# Mutating a minibinder against an ead/Ea22-like protein

The target is an ead/Ea22-like family protein from Enterobacteriaceae, or possibly one domain of it.

Target sequence: MTALNKQALRDNANSIIGILENIAGYEPSDIDGDNVELRFEDECGVDTGCDVSIVDQCHKAADVMRSLLDELEAAEKRIAELESAPNGIMQLSNELAEMKRKCVELESQPLCVKSNDAMREVAPLCVKLPDGSKPSVIRGGQQSTSYRAIMSGYGDWLHKDMVIEAIRAAGIGVKGE

Starting binder: SLTIEQKEELLELAVKLIQEALEIAENSGDLDDETKKEIIKLIIMGIQIILFIKDGDDYIPKKVVIDS

Predicted starting complex, target first:
Amino acid sequence: MTALNKQALRDNANSIIGILENIAGYEPSDIDGDNVELRFEDECGVDTGCDVSIVDQCHKAADVMRSLLDELEAAEKRIAELESAPNGIMQLSNELAEMKRKCVELESQPLCVKSNDAMREVAPLCVKLPDGSKPSVIRGGQQSTSYRAIMSGYGDWLHKDMVIEAIRAAGIGVKGE
Amino acid sequence: SLTIEQKEELLELAVKLIQEALEIAENSGDLDDETKKEIIKLIIMGIQIILFIKDGDDYIPKKVVIDS
């Protein structure tokens, strides 16, 4: 994603945050249709559900978006600081040389005990992807058409696999057709 | 857990869904009940994606139901 595309995303997300916060400022009783039913589908296709308040959902979503934008901005600032810091690699190299010099001084004194302690590494946990049903294939010529097909009267299930496919479509763009 | 790149892609999708809902609202003169339901569904789908960014490992498929 280019710098201009990232700035456009932040600008659009900030505009949406403002809208969500405006909605969250209403009392739920003041919103016609504030109660929305979410149905959950388990692996057997049995759905369960709960009711949510649009006002409450907008509040939660705005908080999460704001936290996410802060995280993304902090990451970008950290990268820019590292890329623009003069002698950053040289500073780390100097610190290593200083530590090596101190180690040589210590070794030239009394007789050394066994030199190596095993470095303990933390092995990464194996992440198991859930074995799931095959993704629903929603294929259209344009992304907006795909969103409308999802919304077109089936209750608009947001399956984990559909969310993953939407990430792929948005992150990779339109396939070269 | 999601990578930073995946979080950005999900955020972009959620923003697009909510922007589409606003576009429908702006381009419709009088909003009939079916158009209002479509707008609400798009907004709630976008919101659910945003909340998924926070809790992706526990994501449960969701269906948004709006009674008339």
């Amino acid at each position: 994603m280019t710098a201009l595309n990232k700035q456009a995303l932040r600008d659009n997300a900030n505009s949406i945050i403002g809208i969500l916060e405006n909605i969250a400022g209403y009392e739920p009783s003041d919103i016609d249709g504030d109660n929305v039913e979410l149905r959950f589908e388990d692996e057997c296709g049995v759905d369960t559900g709960c009711d949510v308040s649009i006002v409450d959902q907008c509040h939660k979503a705005a908080d999460v978006m704001r936290s996410l934008l802060d995280e993304l901005e902090a990451a970008e600032k950290r990268i820019a600081e590292l890329e623009s810091a003069p002698n950053g690699i040289m500073q780390l190299s100097n610190e290593l040389a200083e530590m090596k010099r101190k180690c040589v001084e210590l070794e030239s004194q009394p007789l050394c005990v066994k030199s190596n302690d095993a470095m303990r590494e933390v092995a990464p946990l194996c992440v198991k992807l859930p074995d799931g049903s095959k993704p629903s294939v929603i294929r259209g010529g344009q992304q907006s058409t795909s969103y409308r097909a999802i919304m077109s009267g089936y209750g608009d299930w947001l399956h984990k696999d559909m969310v993953i496919e939407a990430i792929r479509a948005a992150g990779i763009g339109v396939k070269g057709e | 857990s999601l990578t930073i790149e995946q979080k950005e892609e999900l955020l972009e999708l959620a923003v697009k869904l909510i922007q589409e809902a606003l576009e429908i609202a702006e381009n419709s003169g009088d909003l009939d009940d079916e158009t209002k339901k479509e707008i609400i569904k798009l907004i709630i789908m976008g919101i659910q994606i945003i909340l998924f960014i926070k809790d992706g490992d526990d994501y449960i498929p969701k269906k948004v139901v709006i009674d008339s």

All structures and binding effects here come from computation, not from experiment.

## Ile53→Phe and Pro61→Val

What do Ile53→Phe and Pro61→Val do to the starting binder? They are expected to hurt badly, so the start remains the current lead. Ile53, in the binder's second helix, rests on target Leu68, while Pro61, just before the binder's strand, grazes target residues including Phe40. The variant has no reliably predicted placement. The larger ring may crowd the helices, or losing proline may loosen the loop.

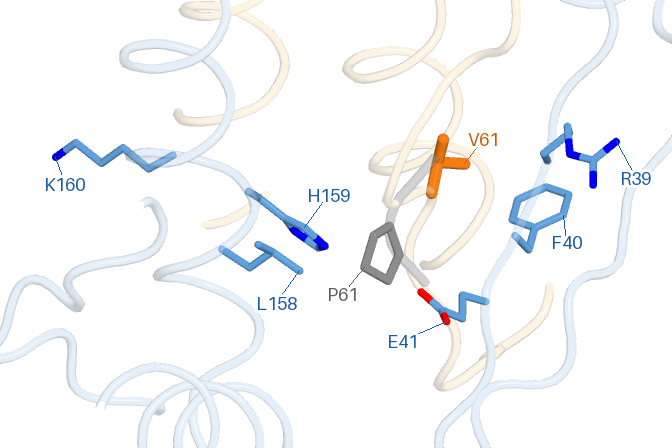
Pro61→Val, with the old side chain gray, the new one orange, and target residues including Arg39, Phe40 and Leu158 blue. These views use one predicted model apiece and draw its polar contacts as dashes; the text counts only contacts that most of the models share.

## Asp33→Ser and Ile66→Val

How about Asp33→Ser in the second helix and Ile66→Val near the tail? This pair is expected to help, and becomes the current lead. Position 33 has no lasting target contact either way; Val66 brushes target Val36, as isoleucine did, and also Gly33. The binder shifts, its Lys62 gaining a backbone hydrogen bond to target Arg39 and its Lys41 losing a salt bridge to target Asp156. Better strand pairing may explain the gain, but neither mutation can be credited alone.

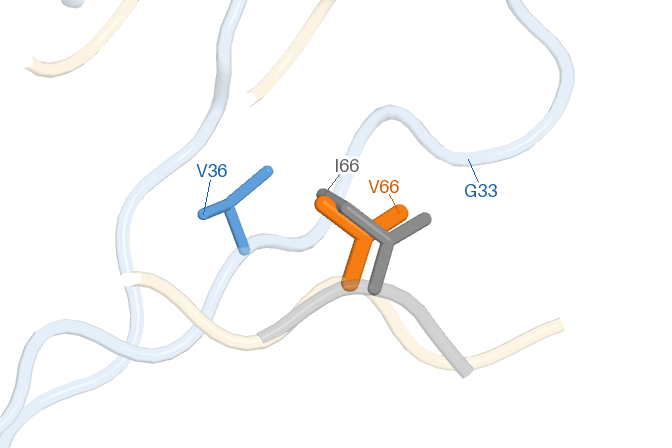
Ile66→Val beside target Gly33 and Val36.

## Leu11→Lys and Glu20→Arg

What follows from Leu11→Lys and Glu20→Arg, both in the first helix? A large loss in binding is predicted, and both are dropped. In the current lead, Leu11 nestles among target Leu9, Met65 and Leu68, and Glu20 touches target Tyr154. The variant finds no dependable pose. Burying lysine's charge in that greasy patch is the likelier cause, though the arginine may contribute.

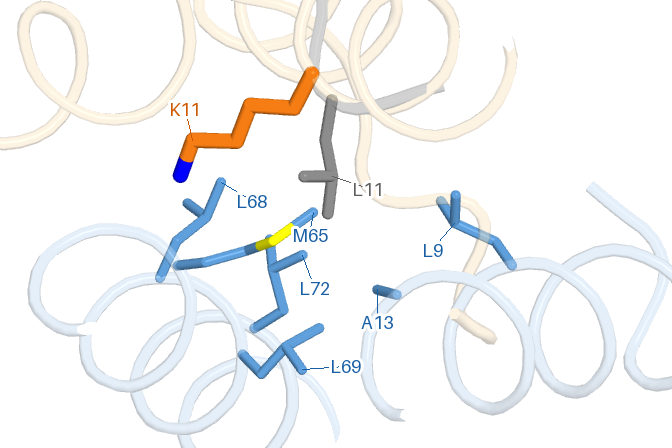
Leu11→Lys, laid onto the earlier pose, among target Leu9, Met65 and Leu68.

## Lys7→Asn and Leu42→Ile

And if Lys7→Asn is paired with Leu42→Ile? The pair is expected to hurt severely and is discarded. Binder Lys7, in the first helix, lies along target Leu68 and forms a salt bridge with Glu71; binder Leu42, in the second, only skims target Met151. No trustworthy complex emerges. Asparagine lacks lysine's reach and charge, and isoleucine branches near the backbone, so either could be responsible.

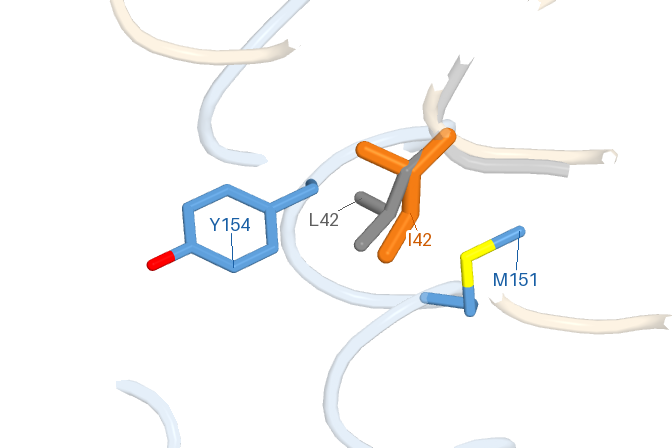
Leu42→Ile, laid onto the earlier pose, near target Met151 and Tyr154.

## Ile44→Val and Ile47→Glu

What do Ile44→Val and Ile47→Glu, in the second helix, bring? They are expected to hurt, so the current lead stands. Binder Ile47 sits against target Leu20, Gln57, Cys58 and Ala61. In a different pose, Glu47 hydrogen-bonds to target Gln57 and leans on Lys60, while Val44 meets Gln57 instead of grazing Val36, Leu38 and Ile54. The polar contact probably cannot repay the lost hydrophobic fit.

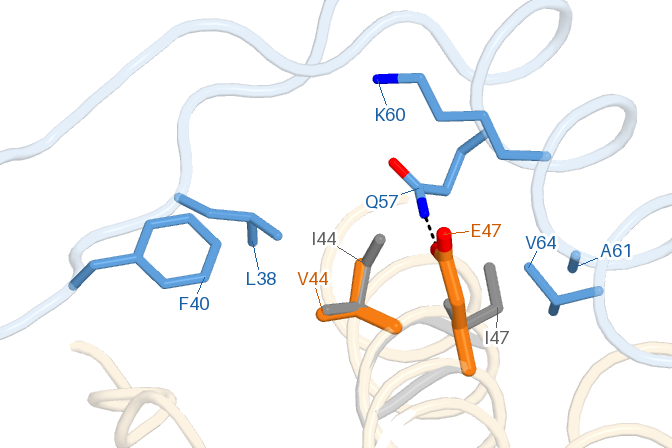
Ile47→Glu and Ile44→Val near target Gln57, Lys60 and Ala61, with the old binder laid onto the new pose.

## Ser1→Ile and Glu20→Asp

Where do Ser1→Ile and Glu20→Asp take the design? Predicted binding hardly moves, and neither is kept. The binder's first residue stays clear of the target, and the shorter Asp20 gives up glutamate's contact with target Tyr154 as the pose shifts. That contact appears dispensable.

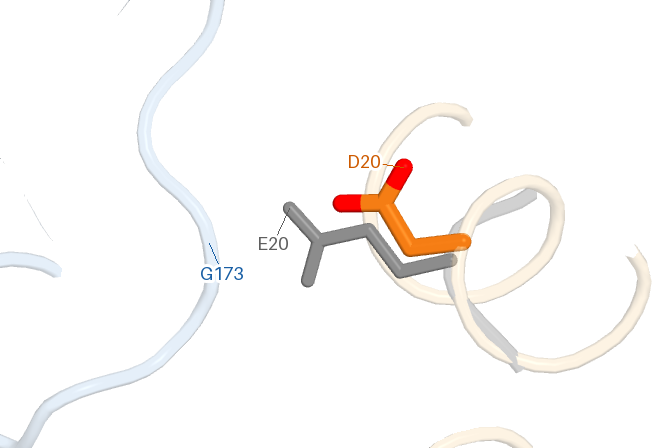
Glu20→Asp and target Gly173, with the old binder laid onto the new pose.

## Ser1→Gly and Val66→Ala

What about Ser1→Gly and Val66→Ala, at opposite ends of the binder? They are expected to hurt a great deal and are set aside. Position 1 still makes no lasting contact, and Ala66 loses valine's light touch on target Gly33 and Val36. The pose shifts, parting binder Ile47 from target Cys58. These small changes do not readily explain so large a drop; perhaps a branched residue at 66 steadies the neighboring strand.

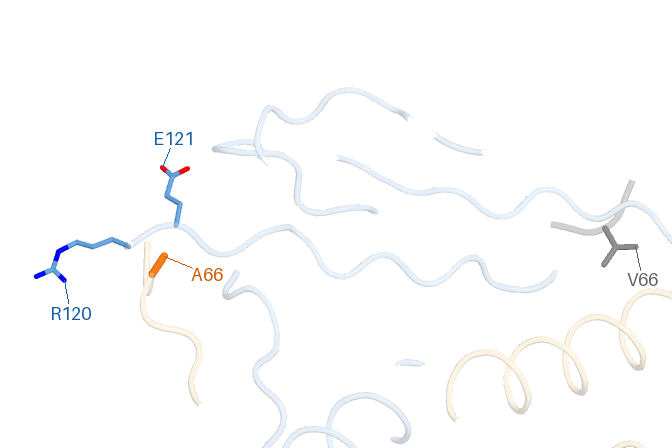
Val66→Ala and target Arg120 and Glu121, with the old binder laid onto the new pose.

## Glu38→Asp and Lys62→Phe

How does the binder fare with Glu38→Asp in its second helix and Lys62→Phe in its strand? Much weaker binding is predicted, leaving the current lead in place. Asp38 loses glutamate's contact with target Tyr147. Lys62 has a backbone hydrogen bond to target Arg39 and salt bridges to Glu41 and Asp47; Phe62 has none of these and lies against Phe40. Binder Pro61 also leaves target Leu38 and Phe40, suggesting that disturbed strand pairing is part of the cost.

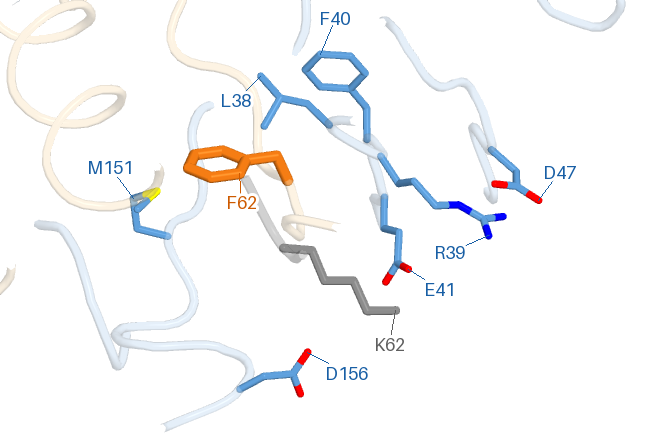
Lys62→Phe among target Arg39, Phe40, Glu41 and Asp47.

## Gln19→Val and Tyr59→Glu

What comes of Gln19→Val in the first helix and Tyr59→Glu in the loop before the strand? Little change is expected, and the variant is not adopted. Gln19 contacts target Asn12 and Ile16, whereas valine just reaches Ile16. Glu59 touches target Phe40 as tyrosine did, so a ring seems unnecessary there. Binder Val15 gains target Leu9 and Ile16 while binder Ile4 loses Leu72, changes that may cancel.

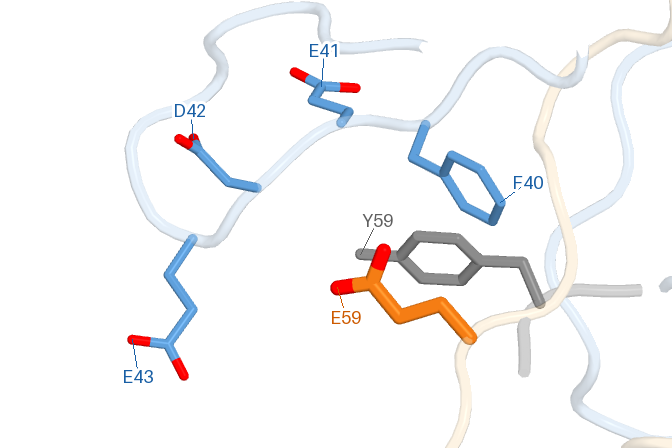
Tyr59→Glu near target Phe40, Glu41 and Asp42.

## Ile60→Leu and Val65→Ile

What is the effect of Ile60→Leu and Val65→Ile? Together they are expected to help, giving a new current lead. In the binder's loop, Leu60 still grazes target Phe40 but no longer Val163. In its strand, Ile65 keeps the backbone hydrogen bond to target Glu37 and the contact with Arg39, and now also lies against Glu37. The extra carbon plausibly covers the neighboring strand better, although the leucine or the shifted pose may matter too.

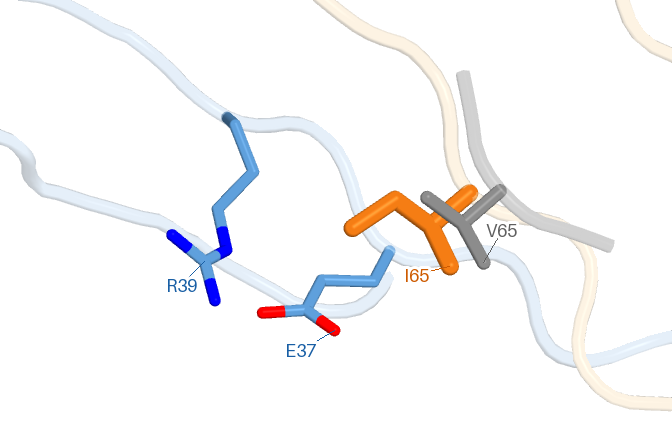
Val65→Ile beside target Glu37 and Arg39.

## Ile24→Asn and Lys62→Trp

What happens with Ile24→Asn in the first helix and Lys62→Trp in the strand? The prediction is about level, so neither is carried forward. Asn24 loses a faint contact with target Ser144. Trp62 gives up the salt bridges but spreads over target Arg39, Phe40 and Glu41 and, unlike Phe62, retains the backbone bond to Arg39. That pairing may matter more than a positive charge here.

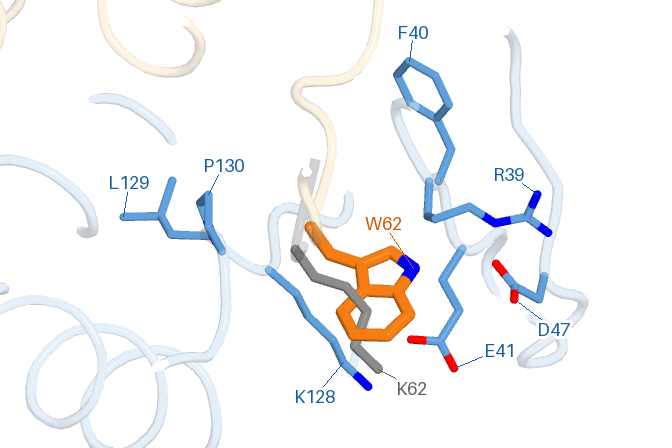
Lys62→Trp among target Arg39, Phe40, Glu41 and Asp47.

## Leu42→Ile and Lys63→Val

How does Leu42→Ile play out alongside Lys63→Val in the strand? This variant is expected to hurt heavily and is dropped. Binder position 42, free of target contacts in the current lead, now meets target Ile167. Val63 touches target Leu38 and loses lysine's backbone bond to Arg39, while binder Ile65 loses its own to Glu37. The strand seems to slip out of register. Since both variants carrying Ile42 fare poorly, valine may not be the cause.

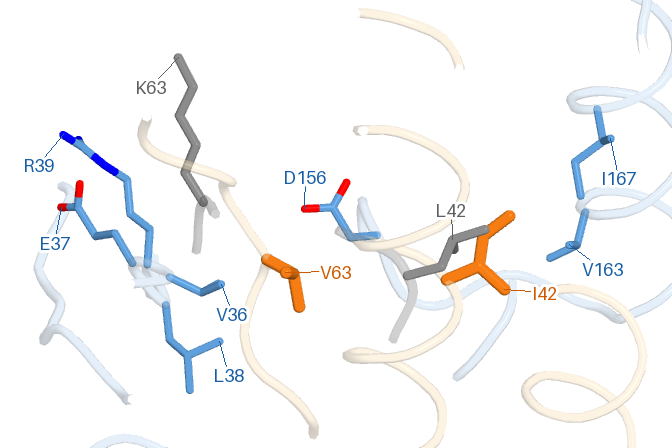
Lys63→Val and Leu42→Ile with target Leu38, Arg39 and Ile167.

## Lys36→Glu and Lys63→Glu

What if the binder reverses charges with Lys36→Glu and Lys63→Glu? The reversals are expected to help, and this becomes the current lead. In the second helix, position 36 goes from no target contact to brushing Met151. Glu63 keeps the backbone bond to target Arg39 without lying against it, and binder Lys62 gains target Phe40. Removing a positive charge beside that arginine may relieve repulsion, but no new salt bridge appears and Glu36 may share the credit.

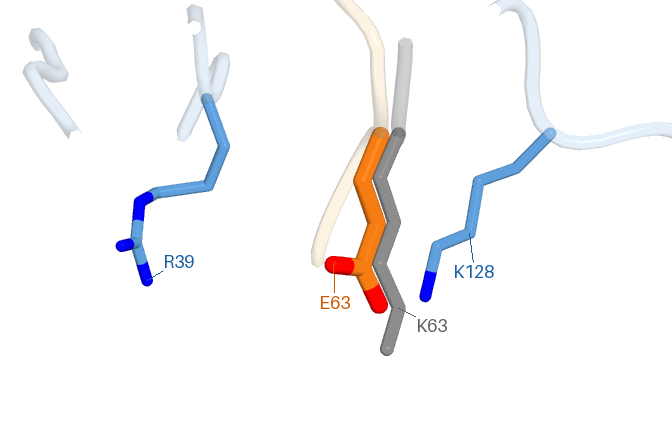
Lys63→Glu near target Arg39 and Lys128, with the old binder laid onto the new pose.

## Lys7→His and Glu63→Gly

How do Lys7→His and Glu63→Gly compare? They are expected to hurt, and neither is retained. His7 loses the salt bridge to target Glu71 and only skims Leu68, while binder Ile4 comes away from target Glu71 and Leu72. Gly63 preserves the backbone bond to target Arg39. A loosened first helix could explain the result, as could glycine's flexibility in a strand.

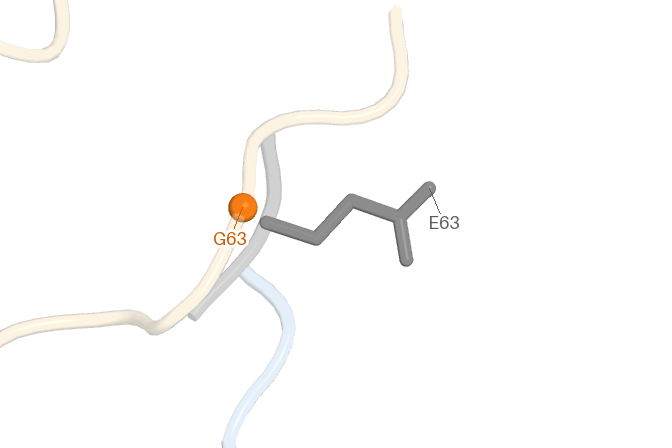
Glu63→Gly, with the old binder laid onto the new pose and no target residue close enough to draw.

## Glu8→Gln and Glu38→Arg

What do Glu8→Gln and Glu38→Arg offer? They are expected to make little difference, so the current lead stays. In the binder's first helix, Gln8 still touches target Leu72, shedding both a salt bridge to Lys6 and an unfavorable closeness to Glu76; these may offset each other. Arg38 brushes target Trp157, where glutamate now has no lasting contact.

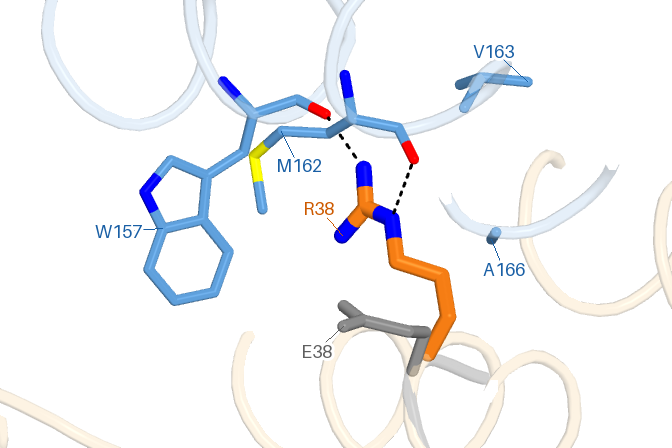
Glu38→Arg near target Trp157, Met162 and Val163, with the old binder laid onto the new pose.

## The resulting design

The best design carries Asp33→Ser, Lys36→Glu, Ile60→Leu, Lys63→Glu, Val65→Ile and Ile66→Val. It is predicted to bind far better than the start, with a confidently modelled interface.

Final binder: SLTIEQKEELLELAVKLIQEALEIAENSGDLDSETEKEIIKLIIMGIQIILFIKDGDDYLPKEVIVDS

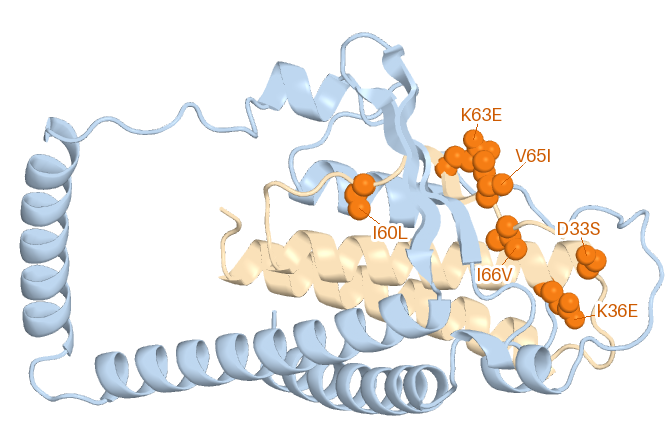
The whole final complex, with the target pale blue, the binder pale orange, and side chains that differ from the start as orange spheres.

## What this target wants

The predictions favor hydrophobic side chains against the target's helices: binder Leu11 against Leu9, Met65 and Leu68, binder Ile47 against Cys58 and Ala61, and binder Ile53 against Leu68. At the edge, they favor a long, positive residue at binder position 7 to reach target Glu71.

They also favor a binder strand, positions 62 to 65, whose backbone pairs with target Glu37 and Arg39. Lysine or tryptophan serves at 62, and the best design has glutamate at 63 and isoleucine at 65, flanked by Pro61 and Val66.

Because the mutations come in pairs, each warning is provisional. Still, the predictions argue against a charge at binder position 11 or 47, a shorter residue at 7, isoleucine at 42, alanine at 66, and any change that unpairs the strand.